# Binder design against a Campylobacter lipoprotein

The target is a lipoprotein from Campylobacter.

Target sequence: MKFYILVFSIFLMSSCSLKDQSIVDMNLKSQTLMFTQKYKITQNKMNAIVSMSYLNPVLDYTSQDDIFALSLTPNTFKIEKLEVFINNKKAKIEQLDKSYLKYLIQNHYTHYFRVYLSEMKEKTKFIAKICLNDLPCFELNFQKYPKSLYYRSEDIDTQYN

Starting minibinder sequence: SISEDALDVIIEFVEFGDPDFGGNVAEFVRLLKDDGVTSIPDEYKDDKRDVAEFLRDNGYDEDADDLEEMVQ

Computed backbone of the complex, before any changes:
């Protein structure tokens, strides 16, 4: 009798964790925004926003690859050619797997890609060069650590006498 | 009804300073996201036109039609 009461109490605690999981998911999306860079493009009078997020800091596992999400909004913007180079190395581009969508703020009018290559262990920052259609290529800059942590540290130092 | 996702797209472009949008478009879009909105105040007539044109130009004709069906 008392053993079943203890086991039942443990199951009730697990049920309460469902709300905590929802909060964790929202926190993951907010953390991803800290590693997100955006650029606006125009082609044939159609505007689009390219958003690129460095995912490794928010993954729930360790990857042997450097992994980015690339988003194109609106998804009616036609893609004839898309190439991405990370620190001058050509990255692989695939449709974003559904398992990564929990890290992103989702929108029906957005097309999602996974951009990845073997981990650059010696690098502390990335320069992504994105070449879309016949537009001039553009660059997005990433750091492996959140920029806000670096910025807060500098602010603290400058306030000391 | 116009989808909230379409409205979020418009807000993103406004935040990038898209020159096709006037200064009231962000406020207009936030009005549209409010539950219970059934009519559009006359002061947003030009913003409604600009948003509808944006939606059609980007291939979202159904959302543009839904917006234009809303009574002023």
């Amino acid at each position: 009798m008392k053993f079943y009461i203890l086991v039942f109490s443990i199951f009730l605690m697990s049920s309460c964790s469902l709300k905590d999981q929802s909060i964790v998911d929202m926190n993951l999306k907010s953390q991803t925004l800290m590693f997100t860079q955006k650029y606006k493009i125009t082609q044939n009078k159609m505007n689009a926003i390219v958003s690129m997020s460095y995912l490794n800091p928010v993954l729930d596992y360790t990857s042997q690859d450097d992994i980015f999400a690339l988003s194109l909004t609106p998804n009616t913007f036609k893609i004839e050619k898309l190439e991405v180079f990370i620190n001058n190395k050509k990255a692989k581009i695939e449709q974003l797997d559904k398992s990564y969508l929990k890290y992103l703020i989702q929108n029906h009018y957005t097309h999602y890609f996974r951009v990845y290559l073997s981990e650059m262990k010696e690098k502390t920052k990335f320069i992504a060069k994105i070449c879309l259609n016949d537009l001039p290529c553009f660059e997005l800059n990433f750091q492996k650590y959140p920029k806000s942590l670096y910025y807060r540290s500098e602010d603290i130092d400058t306030q000391y006498n | 009804s116009i989808s909230e996702d379409a409205l979020d797209v418009i807000i993103e472009f406004v935040e990038f300073g898209d020159p096709d949008f006037g200064g009231n478009v962000a406020e207009f879009v936030r009005l549209l996201k409010d539950d219970g909105v059934t009519s559009i105040p006359d002061e947003y007539k030009d913003d409604k036109r600009d948003v509808a044109e944006f939606l059609r130009d980007n291939g979202y004709d159904e959302d543009a039609d839904d917006l234009e069906e809303m009574v002023q």

All structures and binding outcomes described here come from computational prediction, and none has been measured.

## Trial 1: Val9

Changing the binder's valine 9 to glutamine is predicted to be strongly deleterious. Val9, in helix 1, rests against the target's Thr73 and Tyr109, and the variant has no reliable placement on the target. A longer, polar side chain probably fits poorly where a compact hydrocarbon meets an aromatic ring.

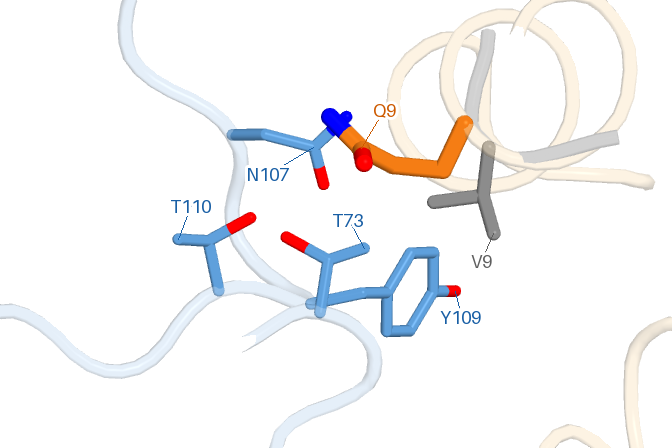
Valine 9 to glutamine, overlaid on the baseline pose, with the old side chain gray, the new one orange, and target residues including Thr73 and Tyr109 blue. Dashes in these pictures mark polar contacts in a single prediction; a bond that most other predictions lack is treated as absent in the text.

## Trial 2: Asp5 and Phe16

Together, aspartate 5 to serine and phenylalanine 16 to valine are predicted to impair binding. In helix 1, Asp5 hydrogen bonds to the target's Asn107 and His108, while Phe16 covers target Lys38, Tyr39, Lys40 and Ile49. The smaller replacements may fall short of these partners, but the pose is uncertain and neither change can be blamed individually.

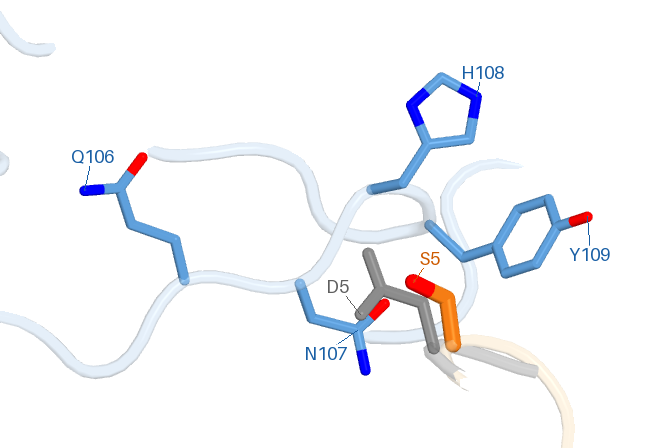
Aspartate 5 to serine, beside target Asn107, His108 and Tyr109.

## Trial 3: Glu12

Glutamate 12 to proline is predicted to destabilize the complex severely. The binder's Glu12 forms a salt bridge with target Lys38 and leans on target Ile49. Proline removes the charge and lacks the backbone hydrogen that a helix needs, either of which could explain why no dependable pose emerges.

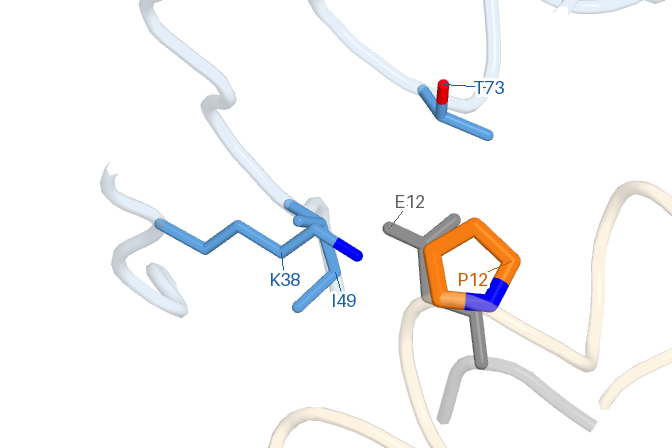
Glutamate 12 to proline, with target Lys38, Ile49 and Thr73.

## Trial 4: Glu12 and Asp18

With glutamate 12 to arginine and aspartate 18 to glutamate, predicted binding is greatly reduced. In the baseline, these acids pair with the target's Lys38 and Lys40, respectively. Arginine may repel Lys38, and the longer glutamate may misalign the loop's salt bridge. The new contacts are uncertain, and the two effects cannot be separated.

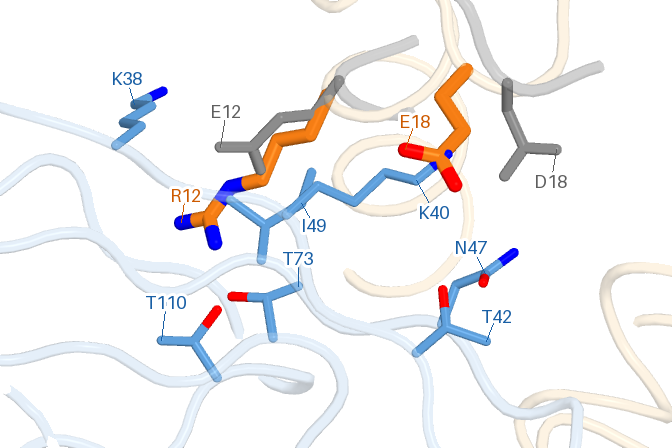
Glutamate 12 to arginine and aspartate 18 to glutamate, overlaid on the baseline pose near target Lys38 and Lys40.

## Trial 5: Phe13 and Asp20

The predicted effect of phenylalanine 13 to tyrosine plus aspartate 20 to leucine is strongly negative. Phe13, in helix 1, nestles against target Asn47, Ala48, Ile49 and Pro74, whereas the binder's loop residue Asp20 only grazes Asn47. There may be no room for tyrosine's hydroxyl, though the variant cannot be placed reliably and the leucine could also contribute.

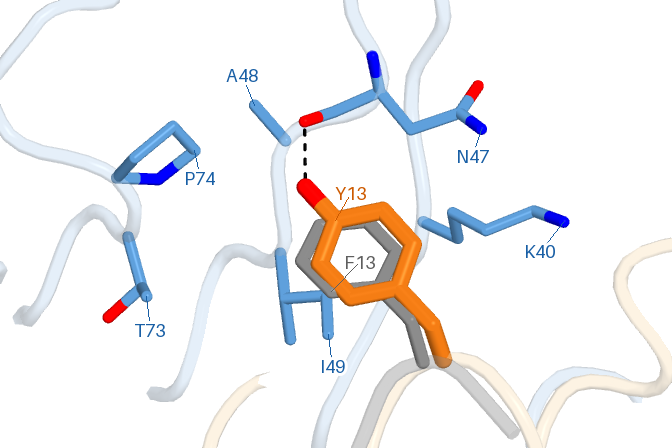
Phenylalanine 13 to tyrosine, among target Asn47, Ala48, Ile49 and Pro74.

## Trial 6: Asp18

Aspartate 18 to tyrosine is predicted to impair binding. This binder loop residue makes a salt bridge to target Lys40 and a hydrogen bond to target Asn47. Where tyrosine would sit is unclear, but a bulky neutral ring cannot replace the charge pairing, which is a likely reason for the loss.

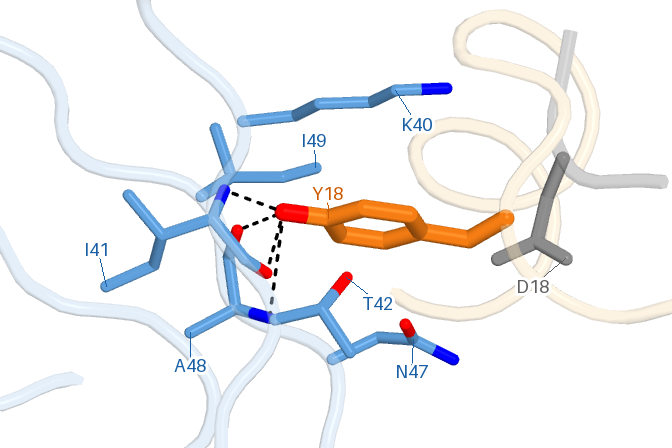
Aspartate 18 to tyrosine, near target Lys40 and Asn47.

## Trial 7: Asn58

Predicted binding falls sharply on changing asparagine 58 to aspartate. Asn58, in binder helix 3, lies against target Pro74 and hydrogen bonds through its backbone to target Thr76. The variant has no trustworthy pose. Since the shape hardly changes, the added charge or the loss of the amide's hydrogen bond donor is probably responsible.

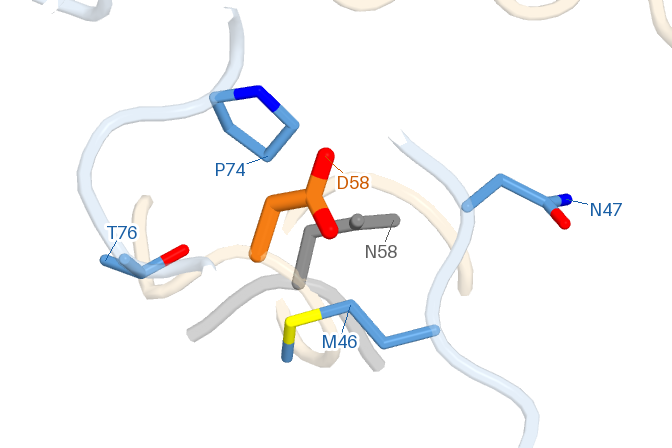
Asparagine 58 to aspartate, overlaid on the baseline pose beside target Asn47, Pro74 and Thr76.

## Trial 8: Glu12 and Phe13

Combining glutamate 12 to alanine with phenylalanine 13 to methionine is predicted to be highly deleterious. Alanine cannot keep the salt bridge to target Lys38, and methionine substitutes a flexible chain for the flat ring against target Ile49 and Pro74. Either loss from helix 1 might account for the poorly defined complex.

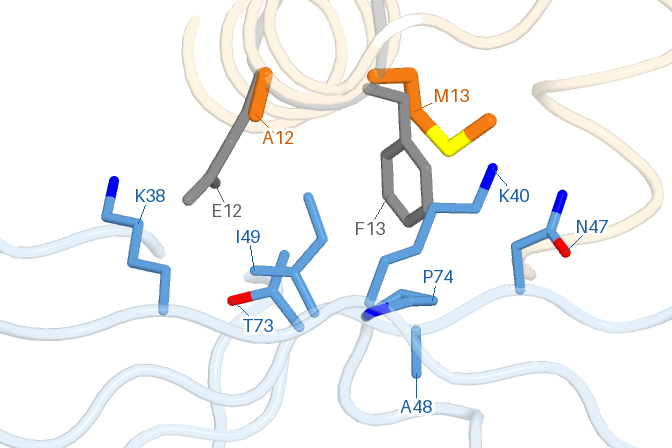
Glutamate 12 to alanine and phenylalanine 13 to methionine, overlaid on the baseline pose near target Lys38, Ile49 and Pro74.

## Trial 9: Ser3 and Asp57

Serine 3 to aspartate, with aspartate 57 to asparagine, is predicted to improve binding. In the binder's opening loop, Ser3 hydrogen bonds to target Tyr109. Asp3 keeps that bond, rests against the tyrosine and also bonds to target His108. In binder helix 3, Asp57 brushes target Met46, while Asn57 has no lasting contact.

A carboxylate can accept hydrogen bonds from both histidine and tyrosine, making Asp3 a plausible source of the gain, although neither change is tested alone. Both enter the baseline.

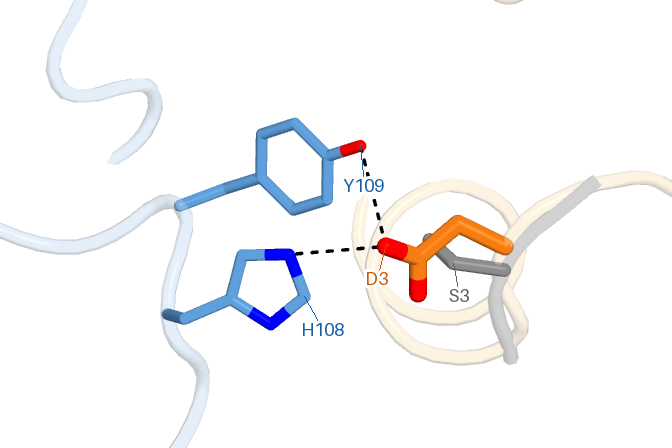
Serine 3 to aspartate, with target His108 and Tyr109.

## Trial 10: Gly59

Glycine 59 to histidine is predicted to be neutral. The glycine, in a binder loop, only skims target Thr76, whereas histidine lies against both Thr76 and target Met46. Meanwhile, binder Tyr60 loses a hydrogen bond to target Asn75. Gain and loss may cancel, and the baseline keeps glycine.

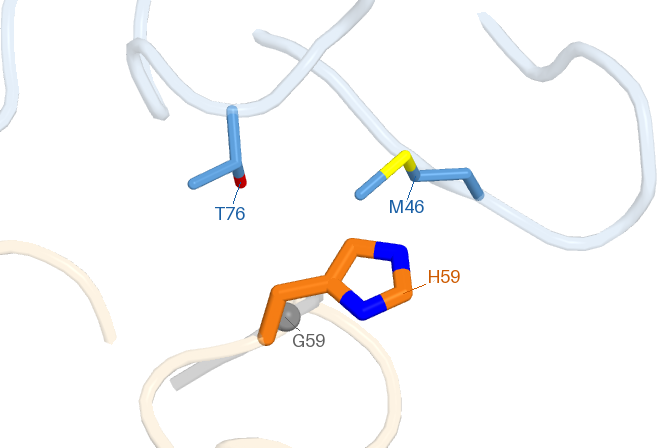
Glycine 59 to histidine, beside target Met46 and Thr76.

## Trial 11: Phe16

Phenylalanine 16 to alanine leaves predicted binding essentially unchanged. The ring spans target Lys38, Tyr39, Lys40 and Ile49, while alanine scarcely reaches Lys40 and Ile49. The contacts do not explain why so much packing can go at so little cost. Phe16 stays in the baseline.

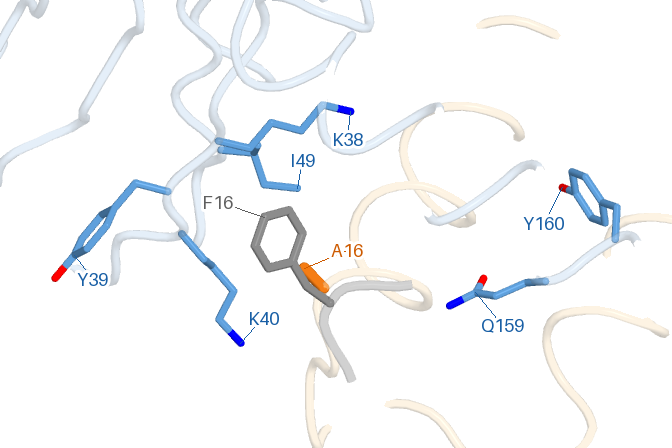
Phenylalanine 16 to alanine, with target Lys38, Tyr39, Lys40 and Ile49.

## Trial 12: Ala6 and Asp18

Alanine 6 to valine and aspartate 18 to glutamate are jointly predicted to destabilize the complex. Ala6, in binder helix 1, sits against target Tyr109, where branched valine might be crowded. Glutamate retains the charge for target Lys40 but carries it farther out. Both trials containing Glu18 fare poorly, yet neither isolates it or yields a clear pose.

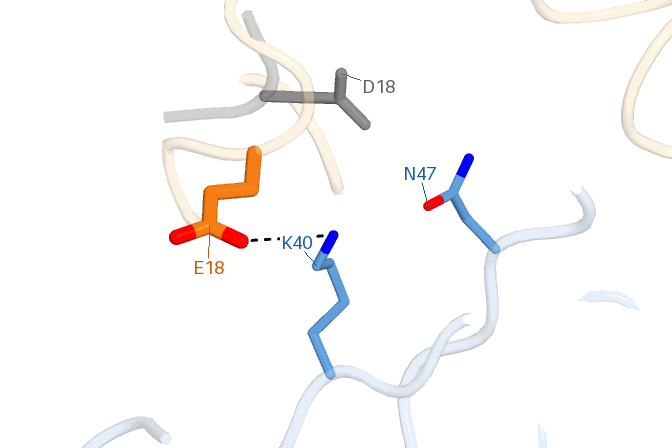
Aspartate 18 to glutamate, near target Lys40 and Asn47.

## Trial 13: Phe13

For phenylalanine 13 to tryptophan, the predicted effect is negative. The variant's placement is unresolved, but the larger ring system may not fit the surface formed by target Asn47, Ala48, Ile49 and Pro74. Tyrosine and methionine also appear in losing variants, alongside other changes, consistent with a preference for phenylalanine's shape.

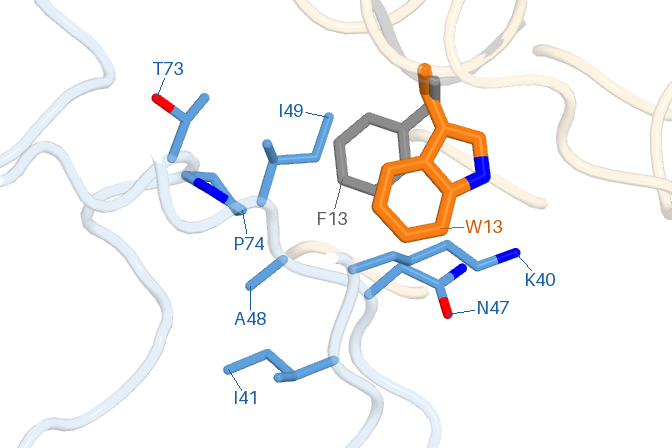
Phenylalanine 13 to tryptophan, among target Asn47, Ala48, Ile49 and Pro74.

## Trial 14: Glu15 and Tyr60

Glutamate 15 to methionine plus tyrosine 60 to leucine is predicted to impair binding severely. Glu15, in binder helix 1, has no persistent target contact. The binder's loop residue Tyr60 touches target Pro74, Thr76 and Tyr109 and hydrogen bonds to target Asn75. With paired changes and no credible pose, this trial alone cannot locate the cause.

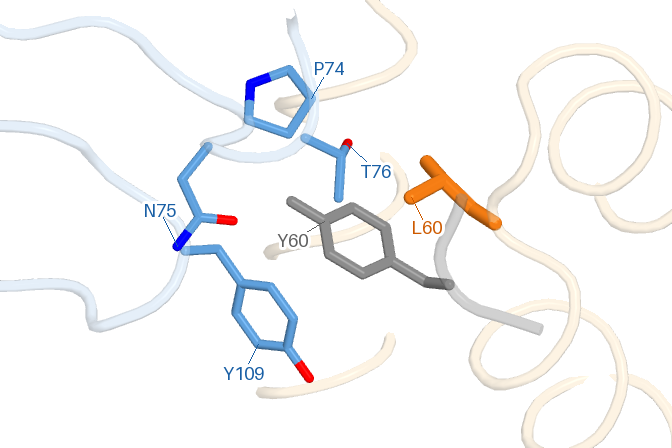
Tyrosine 60 to leucine, overlaid on the baseline pose near target Pro74, Asn75, Thr76 and Tyr109.

## Trial 15: Tyr60

On its own, tyrosine 60 to leucine is predicted to be strongly beneficial, and it joins the baseline. Leucine keeps only the packing against target Tyr109. Hydrogen bonds also disappear from binder Asp3 to target Tyr109 and from binder Asp18 to target Asn47. These losses do not explain the gain, though a smaller nonpolar side chain may let the binder seat more comfortably.

The comparison with trial 14 implicates methionine 15, at least alongside Leu60, even though the glutamate it replaces has no stable partner on the target.

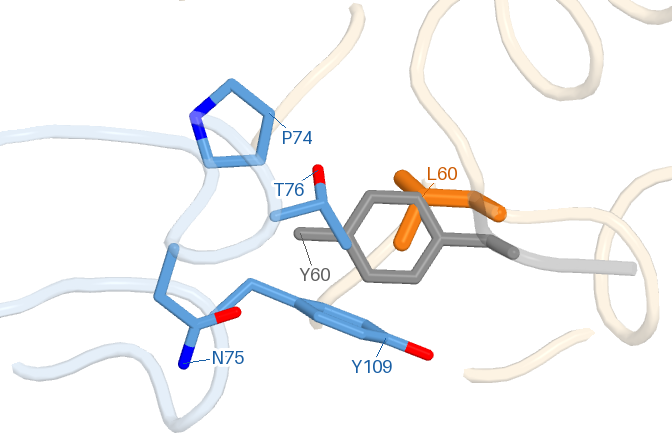
Tyrosine 60 to leucine, with target Pro74, Asn75, Thr76 and Tyr109.

## Trial 16: Lys45

Changing the binder's lysine 45 to alanine is predicted to be neutral. Neither side chain at this helix 3 position engages the target consistently, which fits the outcome. The change is not kept.

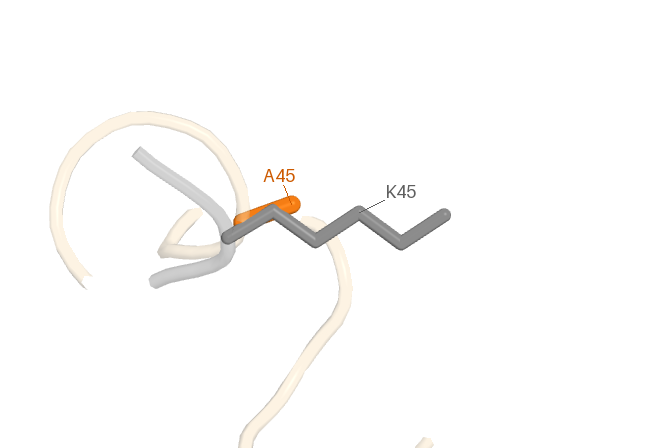
Lysine 45 to alanine, with the old binder overlaid on the new pose and no target residue close enough to draw.

## Trial 17: Phe16 and Phe28

Predicted binding is much reduced by phenylalanine 16 to leucine with phenylalanine 28 to leucine. Leu16 retains only the contact with target Ile49. The binder shifts, bringing its Ile2 against target His108 and parting its Phe13 from target Pro74.

Position 28, in binder helix 2, has no sustained target contact before or after. Since alanine is tolerated at 16 in an earlier baseline, Leu28 may be disturbing the binder's own packing, but it is not tested separately.

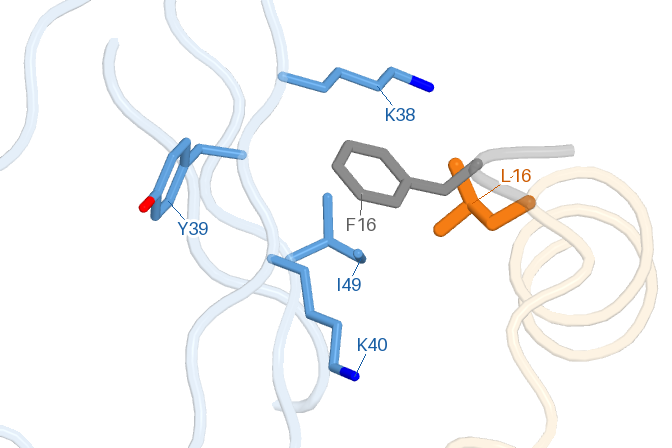
Phenylalanine 16 to leucine, beside target Lys38, Tyr39, Lys40 and Ile49.

## Trial 18: Ile40 and Asp66

Isoleucine 40 to valine and aspartate 66 to alanine together leave predicted binding about the same. These binder positions, in a loop and helix 4 respectively, make no regular contact with the target in either version. The baseline stands.

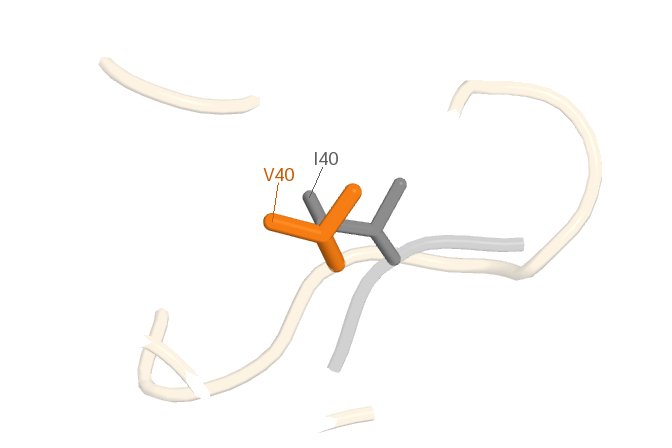
Isoleucine 40 to valine, with no target residue near enough to show.

## What the predictions favor

The best design comes from trial 15 and carries serine 3 to aspartate, aspartate 57 to asparagine and tyrosine 60 to leucine. Its predicted binding is far better than the starting design's, and its interface is modelled with confidence.

Final sequence: SIDEDALDVIIEFVEFGDPDFGGNVAEFVRLLKDDGVTSIPDEYKDDKRDVAEFLRNNGLDEDADDLEEMVQ

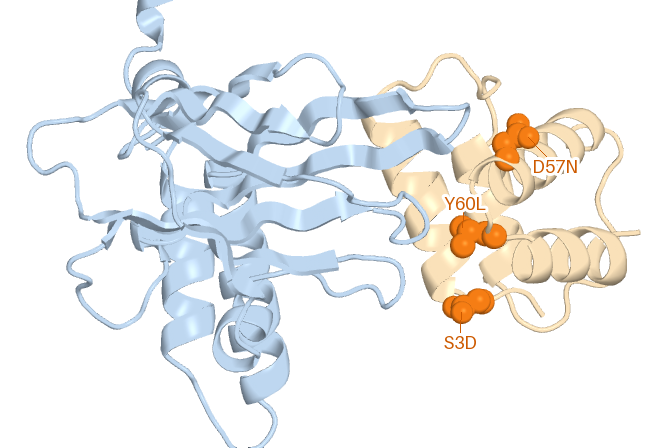
The final complex, with the target pale blue, the binder pale orange, and side chains that differ from the start as orange spheres.

Around the target's Tyr109, the predictions favor small to medium nonpolar side chains: binder Ala6, Val9 and Leu60, with leucine much preferred to tyrosine. Acidic binder residues border this patch, with Asp3 and Asp5 hydrogen bonding to target His108, and Asp63 to target Tyr109.

Along the target's strands, they favor phenylalanine at binder position 13, flanked by Glu12 and Asp18 to pair with target Lys38 and Lys40. Binder position 58 suits a neutral amide, which in the final model hydrogen bonds to target Asn47, a residue also contacted by binder Phe54. The binder's Phe16 appears dispensable despite its broad contact.

The predictions argue against glutamine at binder position 9, proline at 12, tryptophan at 13, tyrosine at 18 and aspartate at 58. Positions without lasting target contacts also need care: they disfavor methionine at 15 and, less certainly, leucine at 28.